A phenylalanine in a surface loop marks the binding site on the target, the thiamine biosynthesis protein ThiS from Francisella. To one side lie a helical lysine and arginine, and to the other a valine and the proline, methionine and glutamine of the C-terminal tail. The binder is an antibody Fv.

Target sequence: MRILFNEKELSFDNSLTITDLLKSQNFEYPCFAVMLNNSFIAKRSYSEVFLKNNDVVVTVQPMQGG

Starting Fv: VH: EVQLVESGGGLVQPGGSLRLSCAASGFTLSLYFMDWVRQAPGKGLEWVADVFAFVNTTIYNQRFKGRFTLSVDRSKNTLYLQMNSLRAEDTAVYYCARKSETSFASAYWGQGTLVTVSS VL: DIQMTQSPSSLSASVGDRVTITCKASQDILDDLAWYQQKPGKAPKLLIYSASRLQTGVPSRFSGSGSGTDFTLTISSLQPEDFATYYCQQTDIVSATFGQGTKVEIK

Backbone model:
Amino acid sequence: MRILFNEKELSFDNSLTITDLLKSQNFEYPCFAVMLNNSFIAKRSYSEVFLKNNDVVVTVQPMQGG
Amino acid sequence: EVQLVESGGGLVQPGGSLRLSCAASGFTLSLYFMDWVRQAPGKGLEWVADVFAFVNTTIYNQRFKGRFTLSVDRSKNTLYLQMNSLRAEDTAVYYCARKSETSFASAYWGQGTLVTVSS
Amino acid sequence: DIQMTQSPSSLSASVGDRVTITCKASQDILDDLAWYQQKPGKAPKLLIYSASRLQTGVPSRFSGSGSGTDFTLTISSLQPEDFATYYCQQTDIVSATFGQGTKVEIK
């Protein structure tokens, strides 16, 4: 399975959730939201939404500099 | 300083349309999450929609069934709420708000603009 | 949809009283909860974010606690300017549901 995470291509042998992806990348920002294929995903759903091949995942913070 | 000024409210008949404006100053609107929140007379607060123009994404409260549309004019640093097919229950004060730099809570609010839907 | 239920709907209190308002979410919202104060004819003012974090410029007599589904706003010693309506809000980006409000009135 191949996905794009914050513009980086990643490959995984198994299906994983958004929570699993964030853990695998050591993503530890204090406040953020996740977009999956240009749609925001509720934080309570991160552990229940499984990624698919060619999914695009982007993290955003409350404010963007520049 | 951060300021938000809503305008465009008024009296409209059921089935009519209005466009609300939120003029922002003291910050670049497209770099923040912006909200519309409404409050019917004597009632509580109700979230209408969020927009994050940096990623060109808008999220609507489904209660409005596509009757409301947000847009951003970056050259005027202004957020718009287009309201169509208005009903009596849409009578409310409409607030524009900006989320804080560190949370998804709404830290800055305008004064609100009153929309009255009445025959 | 997540429902946010506040208790009580209203209360009467005197200056100096300790006031406690509760908010219950219909599903686990972690700590994604904010508290707002609103006075008549005015826009809401953010008091607490992330369940327990005090917004800049808000007096320390305000505090928030809780996580998951049960949350509390406490005013340790009520002041004359604290007579207002208070709202909780789930602050997830895809759903920003408010509680119905709690009116704090002078006794």

All structures and outcomes described here are computational predictions, not measurements. Numbering runs sequentially along each chain instead of following an antibody scheme. Binder residues are labelled VH or VL.

At the start, VH Phe33, Thr57 and Ile59 and VL Ile93 and Val94 surround that phenylalanine, target Phe40. CDR-H1 runs beside the target's tail, and VL faces target Lys43 and Arg44. Each variant is built on and compared with the baseline, the best design up to that point.

## Variant 1: VH 31 and 102

After VH Leu31 to Ser and VH Thr102 to Ser, the predicted affinity for the target is about the same, and the baseline stands. In CDR-H1, Ser31 keeps the main-chain hydrogen bond with target Gln64 and adds another to that residue's backbone, while VH Glu101 loses target Met63. Either side chain at VH 102, in CDR-H3, only grazes target Cys31 and Pro62. The small gain and loss may cancel.

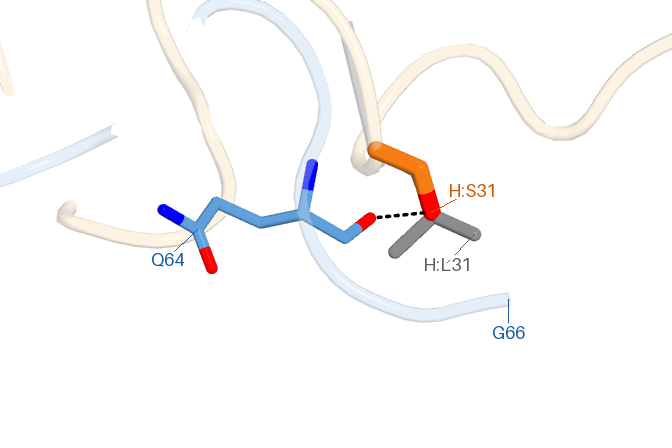
VH Leu31 to Ser beside target Gln64 and Gly66, with the old side chain gray, the new one orange and target residues blue. Only one of the repeated predictions is pictured each time, with dashes for its possible hydrogen bonds; only those that persist from model to model count as bonds in the text.

## Variant 2: VH 31 and VL 92

With VH Leu31 to Arg and VL Asp92 to Ser, predicted binding is down against the baseline, and both are dropped. VH Arg31 bonds to target Gln64 much as serine does. In CDR-L3, Asp92 rests on target Ala42 and hydrogen-bonds to the Lys43 backbone, whereas Ser92 hardly reaches either. That loss is the likelier cause.

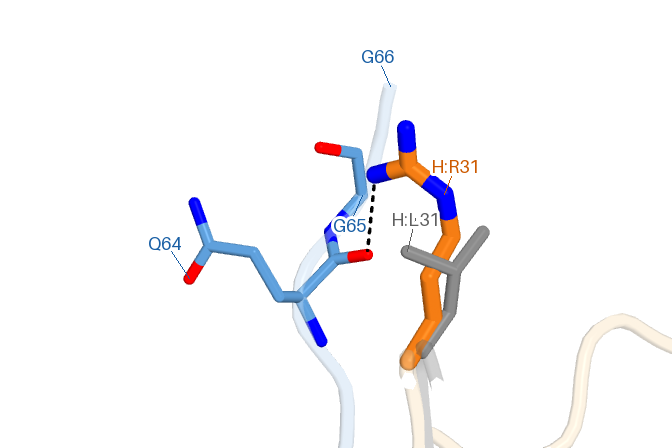
VH Leu31 to Arg near target Gln64, Gly65 and Gly66, with the old binder superposed on the new pose.

## Variant 3: VH 52 and VL 32

Carrying VH Phe52 to Met and VL Asp32 to Leu, the modelled complex appears more stable, and this variant becomes the baseline. In CDR-H2, Met52 keeps target Val60 but releases Gln64. VH Val55 now also reaches Val60, and the main-chain bond from VH Leu31 moves to target Met63.

In CDR-L1, Leu32 gives up a salt bridge with target Lys43 but still lies against it. Lysine has a long hydrocarbon stem, which a leucine can cover without the cost of stripping water from a charge. Either mutation could account for the gain.

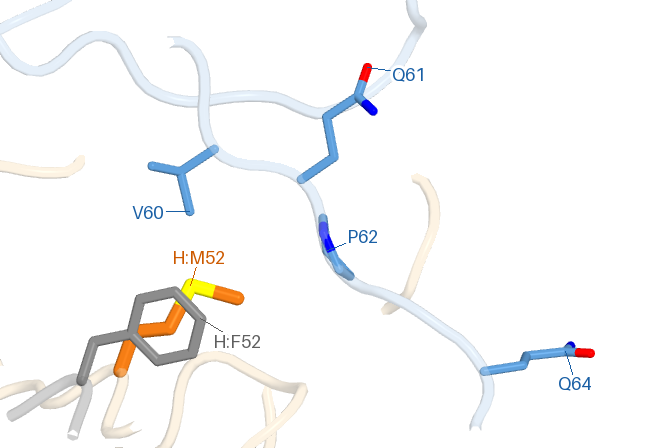
VH Phe52 to Met with target Val60, Gln61, Pro62 and Gln64.

## Variant 4: VH 31 and 102

Changing VH Leu31 to Asn and VH Thr102 to Ser is predicted to be neutral for binding, so the baseline is unchanged. Asn31 reproduces the leucine's packing and main-chain bond with target Met63, and Ser102 remains at the fringe, near target Pro30 and Cys31. VH 31 seems to work mainly through its backbone, which would explain its tolerance.

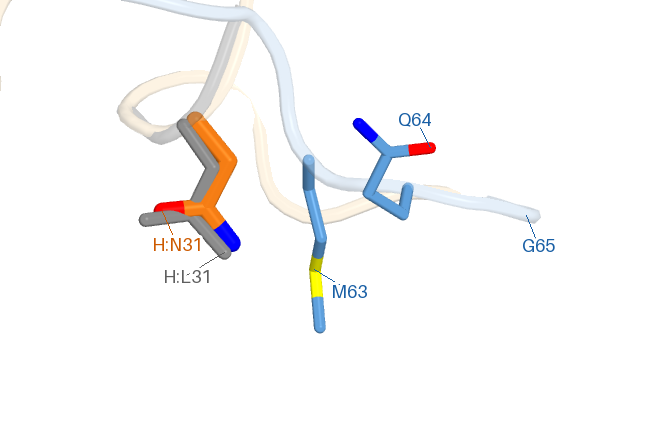
VH Leu31 to Asn beside target Met63, Gln64 and Gly65.

## Variant 5: VH 57 and 104

After VH Thr57 to Val and VH Phe104 to Ser, the computed affinity is lower, and neither is kept. The Phe104 ring in CDR-H3 covers target Cys31, Phe32 and Ala33, while serine offers only a hydrogen bond to target Lys43. In CDR-H2, Val57 retains target Phe40 but loses Met35, as does VH Val55 with Met35. Uncovering these nonpolar surfaces probably costs more than the new bond returns.

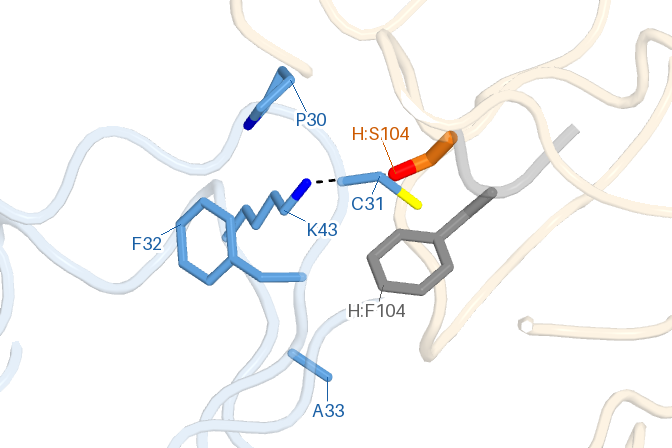
VH Phe104 to Ser with target Cys31, Phe32, Ala33 and Lys43.

## Variant 6: VH 32 and 33, VL 94

VH Tyr32 to Ala, VH Phe33 to Tyr and VL Val94 to Ser bring predicted binding down, leaving the baseline in place. VH Ala32 loses the tyrosine's packing and hydrogen bond at target Met63. VH Tyr33 sits against target Phe32 instead of Phe40 and Val60. In CDR-L3, Ser94 replaces packing on target Phe40 and Ala42 with a hydrogen bond to the Phe40 backbone. Thinner cover over Phe40 and the tail plausibly explains the decline.

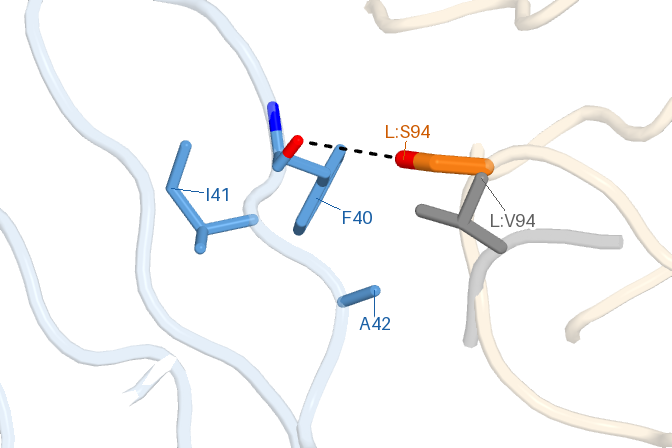
VL Val94 to Ser next to target Phe40, Ile41 and Ala42.

## Variant 7: VH 102 and 103, VL 32 and 92

Carrying VH Thr102 to Glu, VH Ser103 to Asp, VL Leu32 to Glu and VL Asp92 to Lys, the modelled complex appears far less stable, and the variant is discarded. The Fv docks differently. VH Glu102 reaches target Lys43 and Arg44, with VH Asp103 making little contact. VL Glu32 pairs with Arg44 but comes close to the like charge of target Glu48.

VL Lys92 forfeits the aspartate's salt bridge with Arg44 and its bonds to the target backbone. A positive charge should suit this basic helix poorly, although the changed pose obscures individual effects.

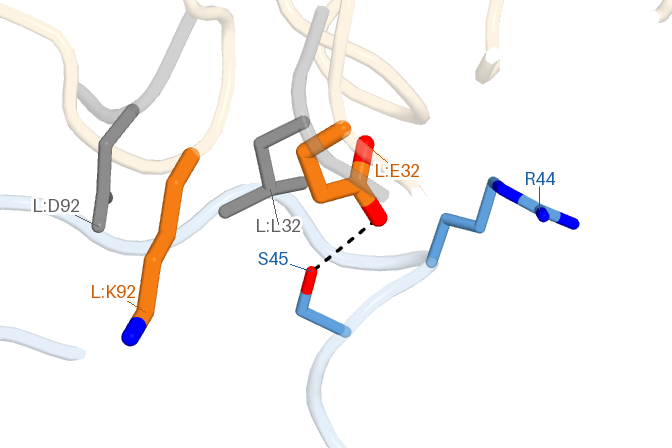
VL Asp92 to Lys and VL Leu32 to Glu near target Arg44 and Ser45, with the old binder superposed on the new pose.

## Variant 8: VH 32 and 100, VL 30 and 92

Changing VH Tyr32 to Thr, VH Ser100 to Arg, VL Leu30 to Ile and VL Asp92 to Gly is predicted to hurt binding severely, and none is retained. No reliable pose emerges, so the new contacts are unknown. In the baseline, VH Tyr32 holds target Met63, VL Leu30 and Asp92 engage target Lys43, and VH Ser100 is peripheral. Both ends of the interface may be weakened at once.

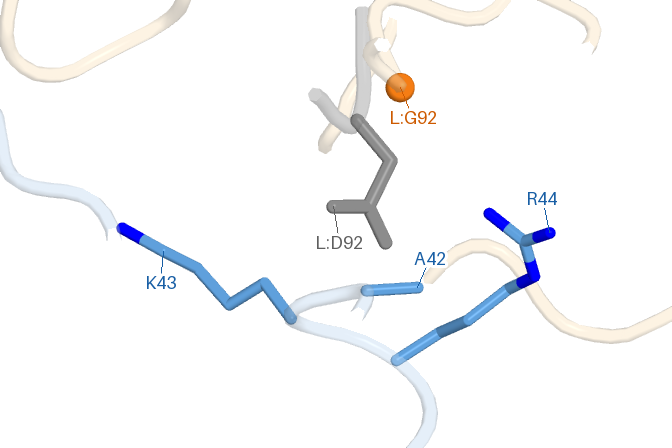
VL Asp92 to Gly near target Ala42, Lys43 and Arg44, with the variant superposed on the baseline pose.

## Variant 9: VH 54 and 104, VL 95

After VH Phe54 to Tyr, VH Phe104 to Glu and VL Ser95 to Asp, the predicted affinity is higher, making this the new baseline. In CDR-H2, Tyr54 lies on target Met63, where the phenylalanine touches Val60. VH Glu104 keeps target Cys31, hydrogen-bonds to the Phe32 backbone and forms a salt bridge with Lys43. In CDR-L3, Asp95 pairs with target Arg44 from a position that previously has no steady contact. Matching both basic residues with acids may outweigh the lost aromatic packing, though no mutation is tested alone.

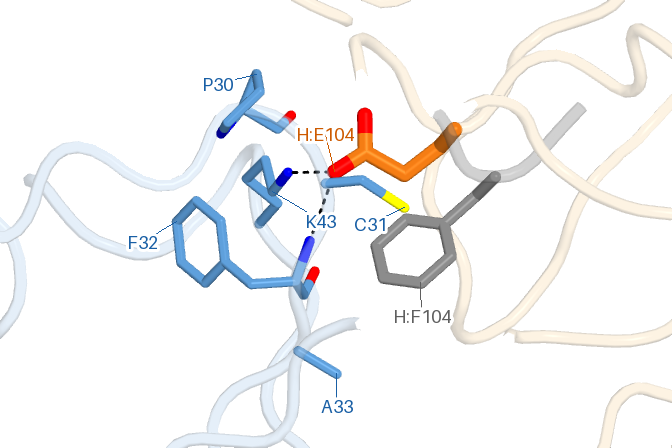
VH Phe104 to Glu with target Cys31, Phe32, Ala33 and Lys43.

## Variant 10: VH 54, 101 and 104

With VH Tyr54 to Phe, VH Glu101 to Asp and VH Glu104 to Thr, computed binding is down, and the baseline holds. Phe54 still touches target Met63, and VH 101 is marginal with either acid. Thr104 merely brushes target Cys31 and Lys43, losing both the salt bridge and the bond to the Phe32 backbone. This short side chain is the most probable cause.

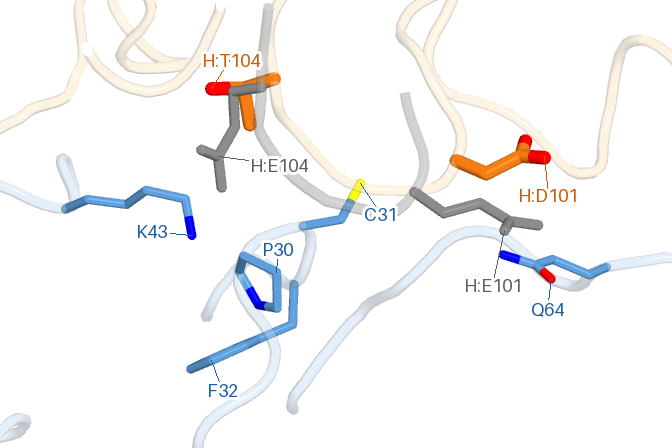
VH Glu104 to Thr and VH Glu101 to Asp with target Cys31, Phe32, Lys43 and Gln64.

## Variant 11: VH 31 and 104

Carrying VH Leu31 to Asn and VH Glu104 to Lys, the predicted complex appears less stable, and both are set aside. Asn31 again preserves the contacts with target Met63. Lys104 still bonds to the backbone of target Phe32, but no longer packs against Cys31 and cannot pair with Lys43. Since Asn31 is tolerated in variant 4, the charge reversal is probably responsible.

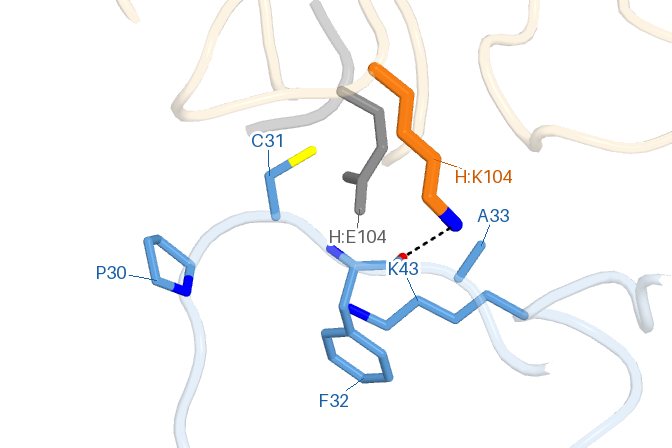
VH Glu104 to Lys near target Cys31, Phe32, Ala33 and Lys43.

## Variant 12: VH 52, 54 and 107, VL 95

The combination of VH Met52 to Phe, VH Tyr54 to Phe, VH Ala107 to Asp and VL Asp95 to Ser is expected to hurt binding greatly, and is not adopted. VL Ser95 loses the salt bridge with target Arg44, and VH Phe54 leaves the target altogether. VH Phe52 adds target Phe40, but VH Phe33 and Val55 slip off target Val60. These losses may add up. VH 107, in CDR-H3, has no steady contact before or after, so the contacts say nothing about its role.

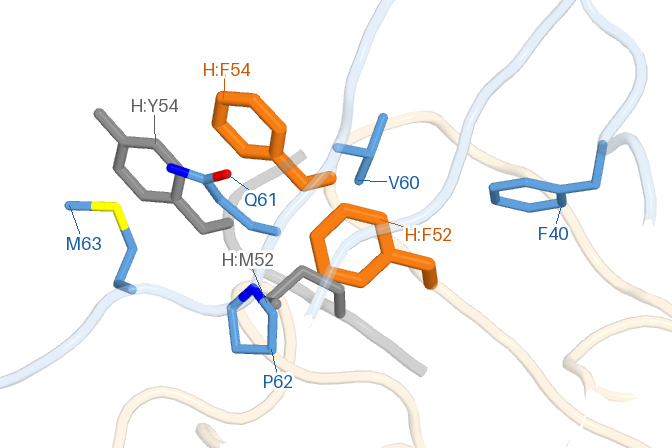
VH Met52 to Phe and VH Tyr54 to Phe with target Phe40, Val60, Pro62 and Met63.

## Variant 13: VH 33, 54 and 104

After VH Phe33 to Ala, VH Tyr54 to Phe and VH Glu104 to Ser, the modelled affinity is lower, so the baseline remains. VH Ala33 touches target Phe32 in place of Cys31, Val60 and Pro62. VH Phe54 moves from target Met63 to Val60, Gln61 and Pro62, while Ser104 scarcely reaches the target. Shrinking VH 33 and 104 together probably leaves the surface around target Cys31 uncovered.

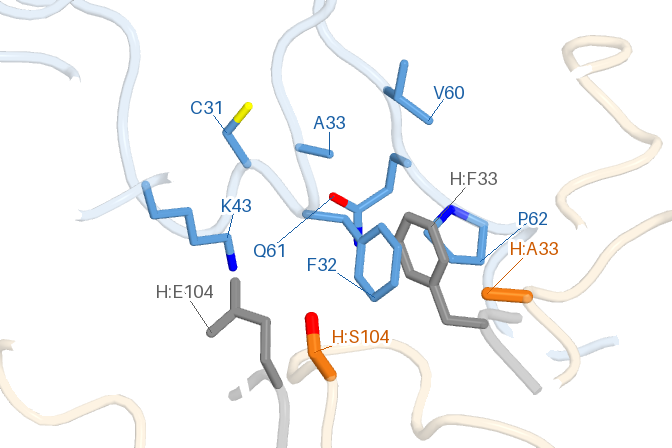
VH Phe33 to Ala and VH Glu104 to Ser with target Cys31, Phe32, Lys43, Val60 and Pro62.

## Variant 14: VH 31 and 33

VH Leu31 to Asn and VH Phe33 to Ala send predicted binding down, and the baseline is kept. The main chain of VH Ala33 now hydrogen-bonds with that of target Pro62, and Asn31 shifts its bond from target Met63 to Gln64. However, the ring's packing on target Cys31, Val60 and Pro62 is gone, and VH Glu104 loses its bond to target Phe32. The new backbone pairing apparently does not compensate.

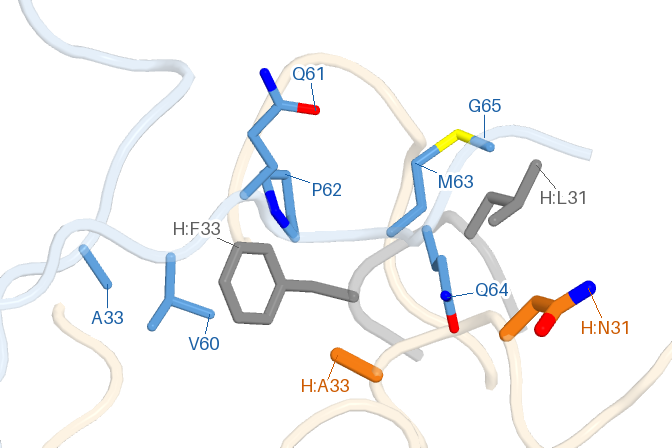
VH Phe33 to Ala and VH Leu31 to Asn along target Val60, Pro62, Met63 and Gln64.

## Variant 15: VH 57 and VL 32

Carrying VH Thr57 to Tyr and VL Leu32 to Phe, the computed complex appears less stable, and neither goes forward. VH Tyr57 keeps target Phe40 and adds Val60. VL Phe32 stays on target Lys43 but loses the leucine's contact with Arg44. These modest differences do not clearly explain the result.

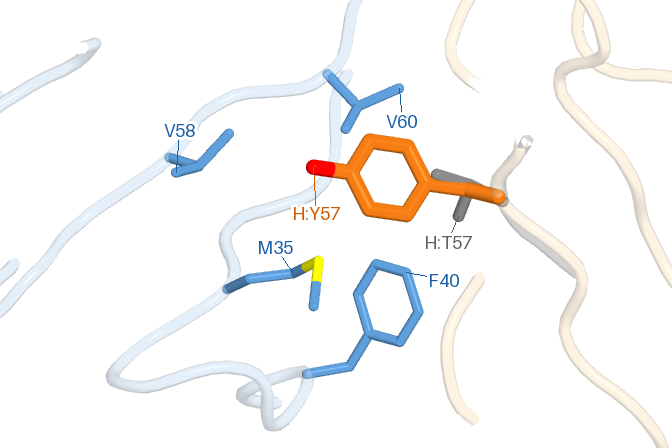
VH Thr57 to Tyr with target Met35, Phe40, Val58 and Val60.

## Variant 16: VH 31, 33 and 104, VL 96

Changing VH Leu31 to Asn, VH Phe33 to Ala, VH Glu104 to Phe and VL Ala96 to Pro is predicted to help binding, and the variant becomes the baseline. The pose shifts. VH Asn31 and Ala33 form main-chain bonds with target Gln64 and Pro62, as in variant 14. VH Phe104 gives up the salt bridge with Lys43 but spreads over target Cys31, Phe32, Ala33, Gln61 and Pro62.

Only Phe104 and VL Pro96 separate this design from variant 14, so the recovery comes from one or both. The ring plausibly covers surface vacated by VH Phe33. Pro96 has no steady target contact, but might stiffen CDR-L3.

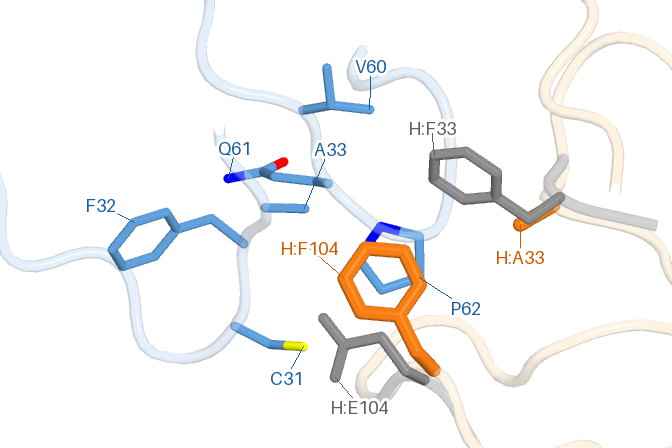
VH Glu104 to Phe and VH Phe33 to Ala with target Cys31, Phe32, Ala33 and Pro62, the old binder being superposed on the new pose.

## Variant 17: VH 54 and 101, VL 93

After VH Tyr54 to Met, VH Glu101 to Ser and VL Ile93 to Tyr, the predicted affinity is much lower, and all are rejected. VH Met54 cannot make the tyrosine's hydrogen bonds to the backbone of target Gln61 and Pro62, and VH Ser101 leaves target Met63 for Phe32 and Pro62. In CDR-L3, Tyr93 keeps target Phe40 and gains extensive contacts, including hydrogen bonds to target Val34, Ile41 and Tyr46. Yet VH Asn31 and Ala33 lose their main-chain bonds, suggesting that the added contacts come at the expense of the grip on the tail.

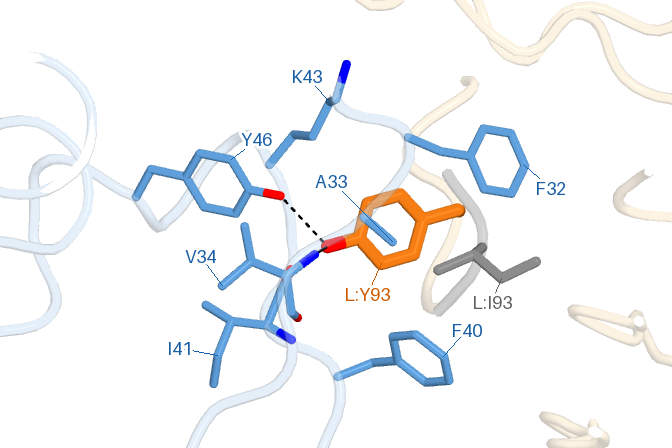
VL Ile93 to Tyr among target Ala33, Val34, Phe40, Ile41, Lys43 and Tyr46.

## What the predictions favor

Variant 16 is the best design overall, with a confidently modelled interface and predicted binding far better than at the start. It carries VH Asn31, Ala33, Met52 and Tyr54 and VL Leu32, Asp95 and Pro96, with VH 104 back at its original phenylalanine.

Final Fv: VH: EVQLVESGGGLVQPGGSLRLSCAASGFTLSNYAMDWVRQAPGKGLEWVADVMAYVNTTIYNQRFKGRFTLSVDRSKNTLYLQMNSLRAEDTAVYYCARKSETSFASAYWGQGTLVTVSS VL: DIQMTQSPSSLSASVGDRVTITCKASQDILDLLAWYQQKPGKAPKLLIYSASRLQTGVPSRFSGSGSGTDFTLTISSLQPEDFATYYCQQTDIVDPTFGQGTKVEIK

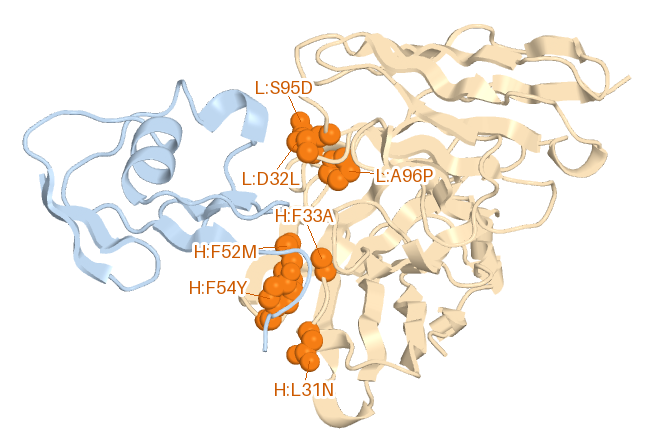
The final complex, with the target pale blue, the binder pale orange and side chains that differ from the start as orange spheres.

The predictions favor a largely nonpolar collar around target Phe40, supplied by VH Met52, Val55, Thr57 and Ile59 and VL Ile93 and Val94. Along the target's tail, they favor main-chain pairing from VH 31 and 33, with tyrosines at VH 32 and 54 for packing and, at 54, hydrogen bonding. At the basic helix, they favor leucines at VL 30 and 32 against target Lys43 and aspartates at VL 92 and 95, which engage the Lys43 backbone and Arg44 respectively.

VH 104 does best with a phenylalanine covering target Cys31 to Ala33, or a glutamate reaching Lys43, and alanine at VH 33 is favored only alongside VH Phe104 and VL Pro96. The models argue against small polar or positive residues at VH 104, replacing VL Asp92, shrinking VH Tyr32, and added bulk that disturbs the tail pairing. Because every variant combines mutations, each single-position preference remains an inference.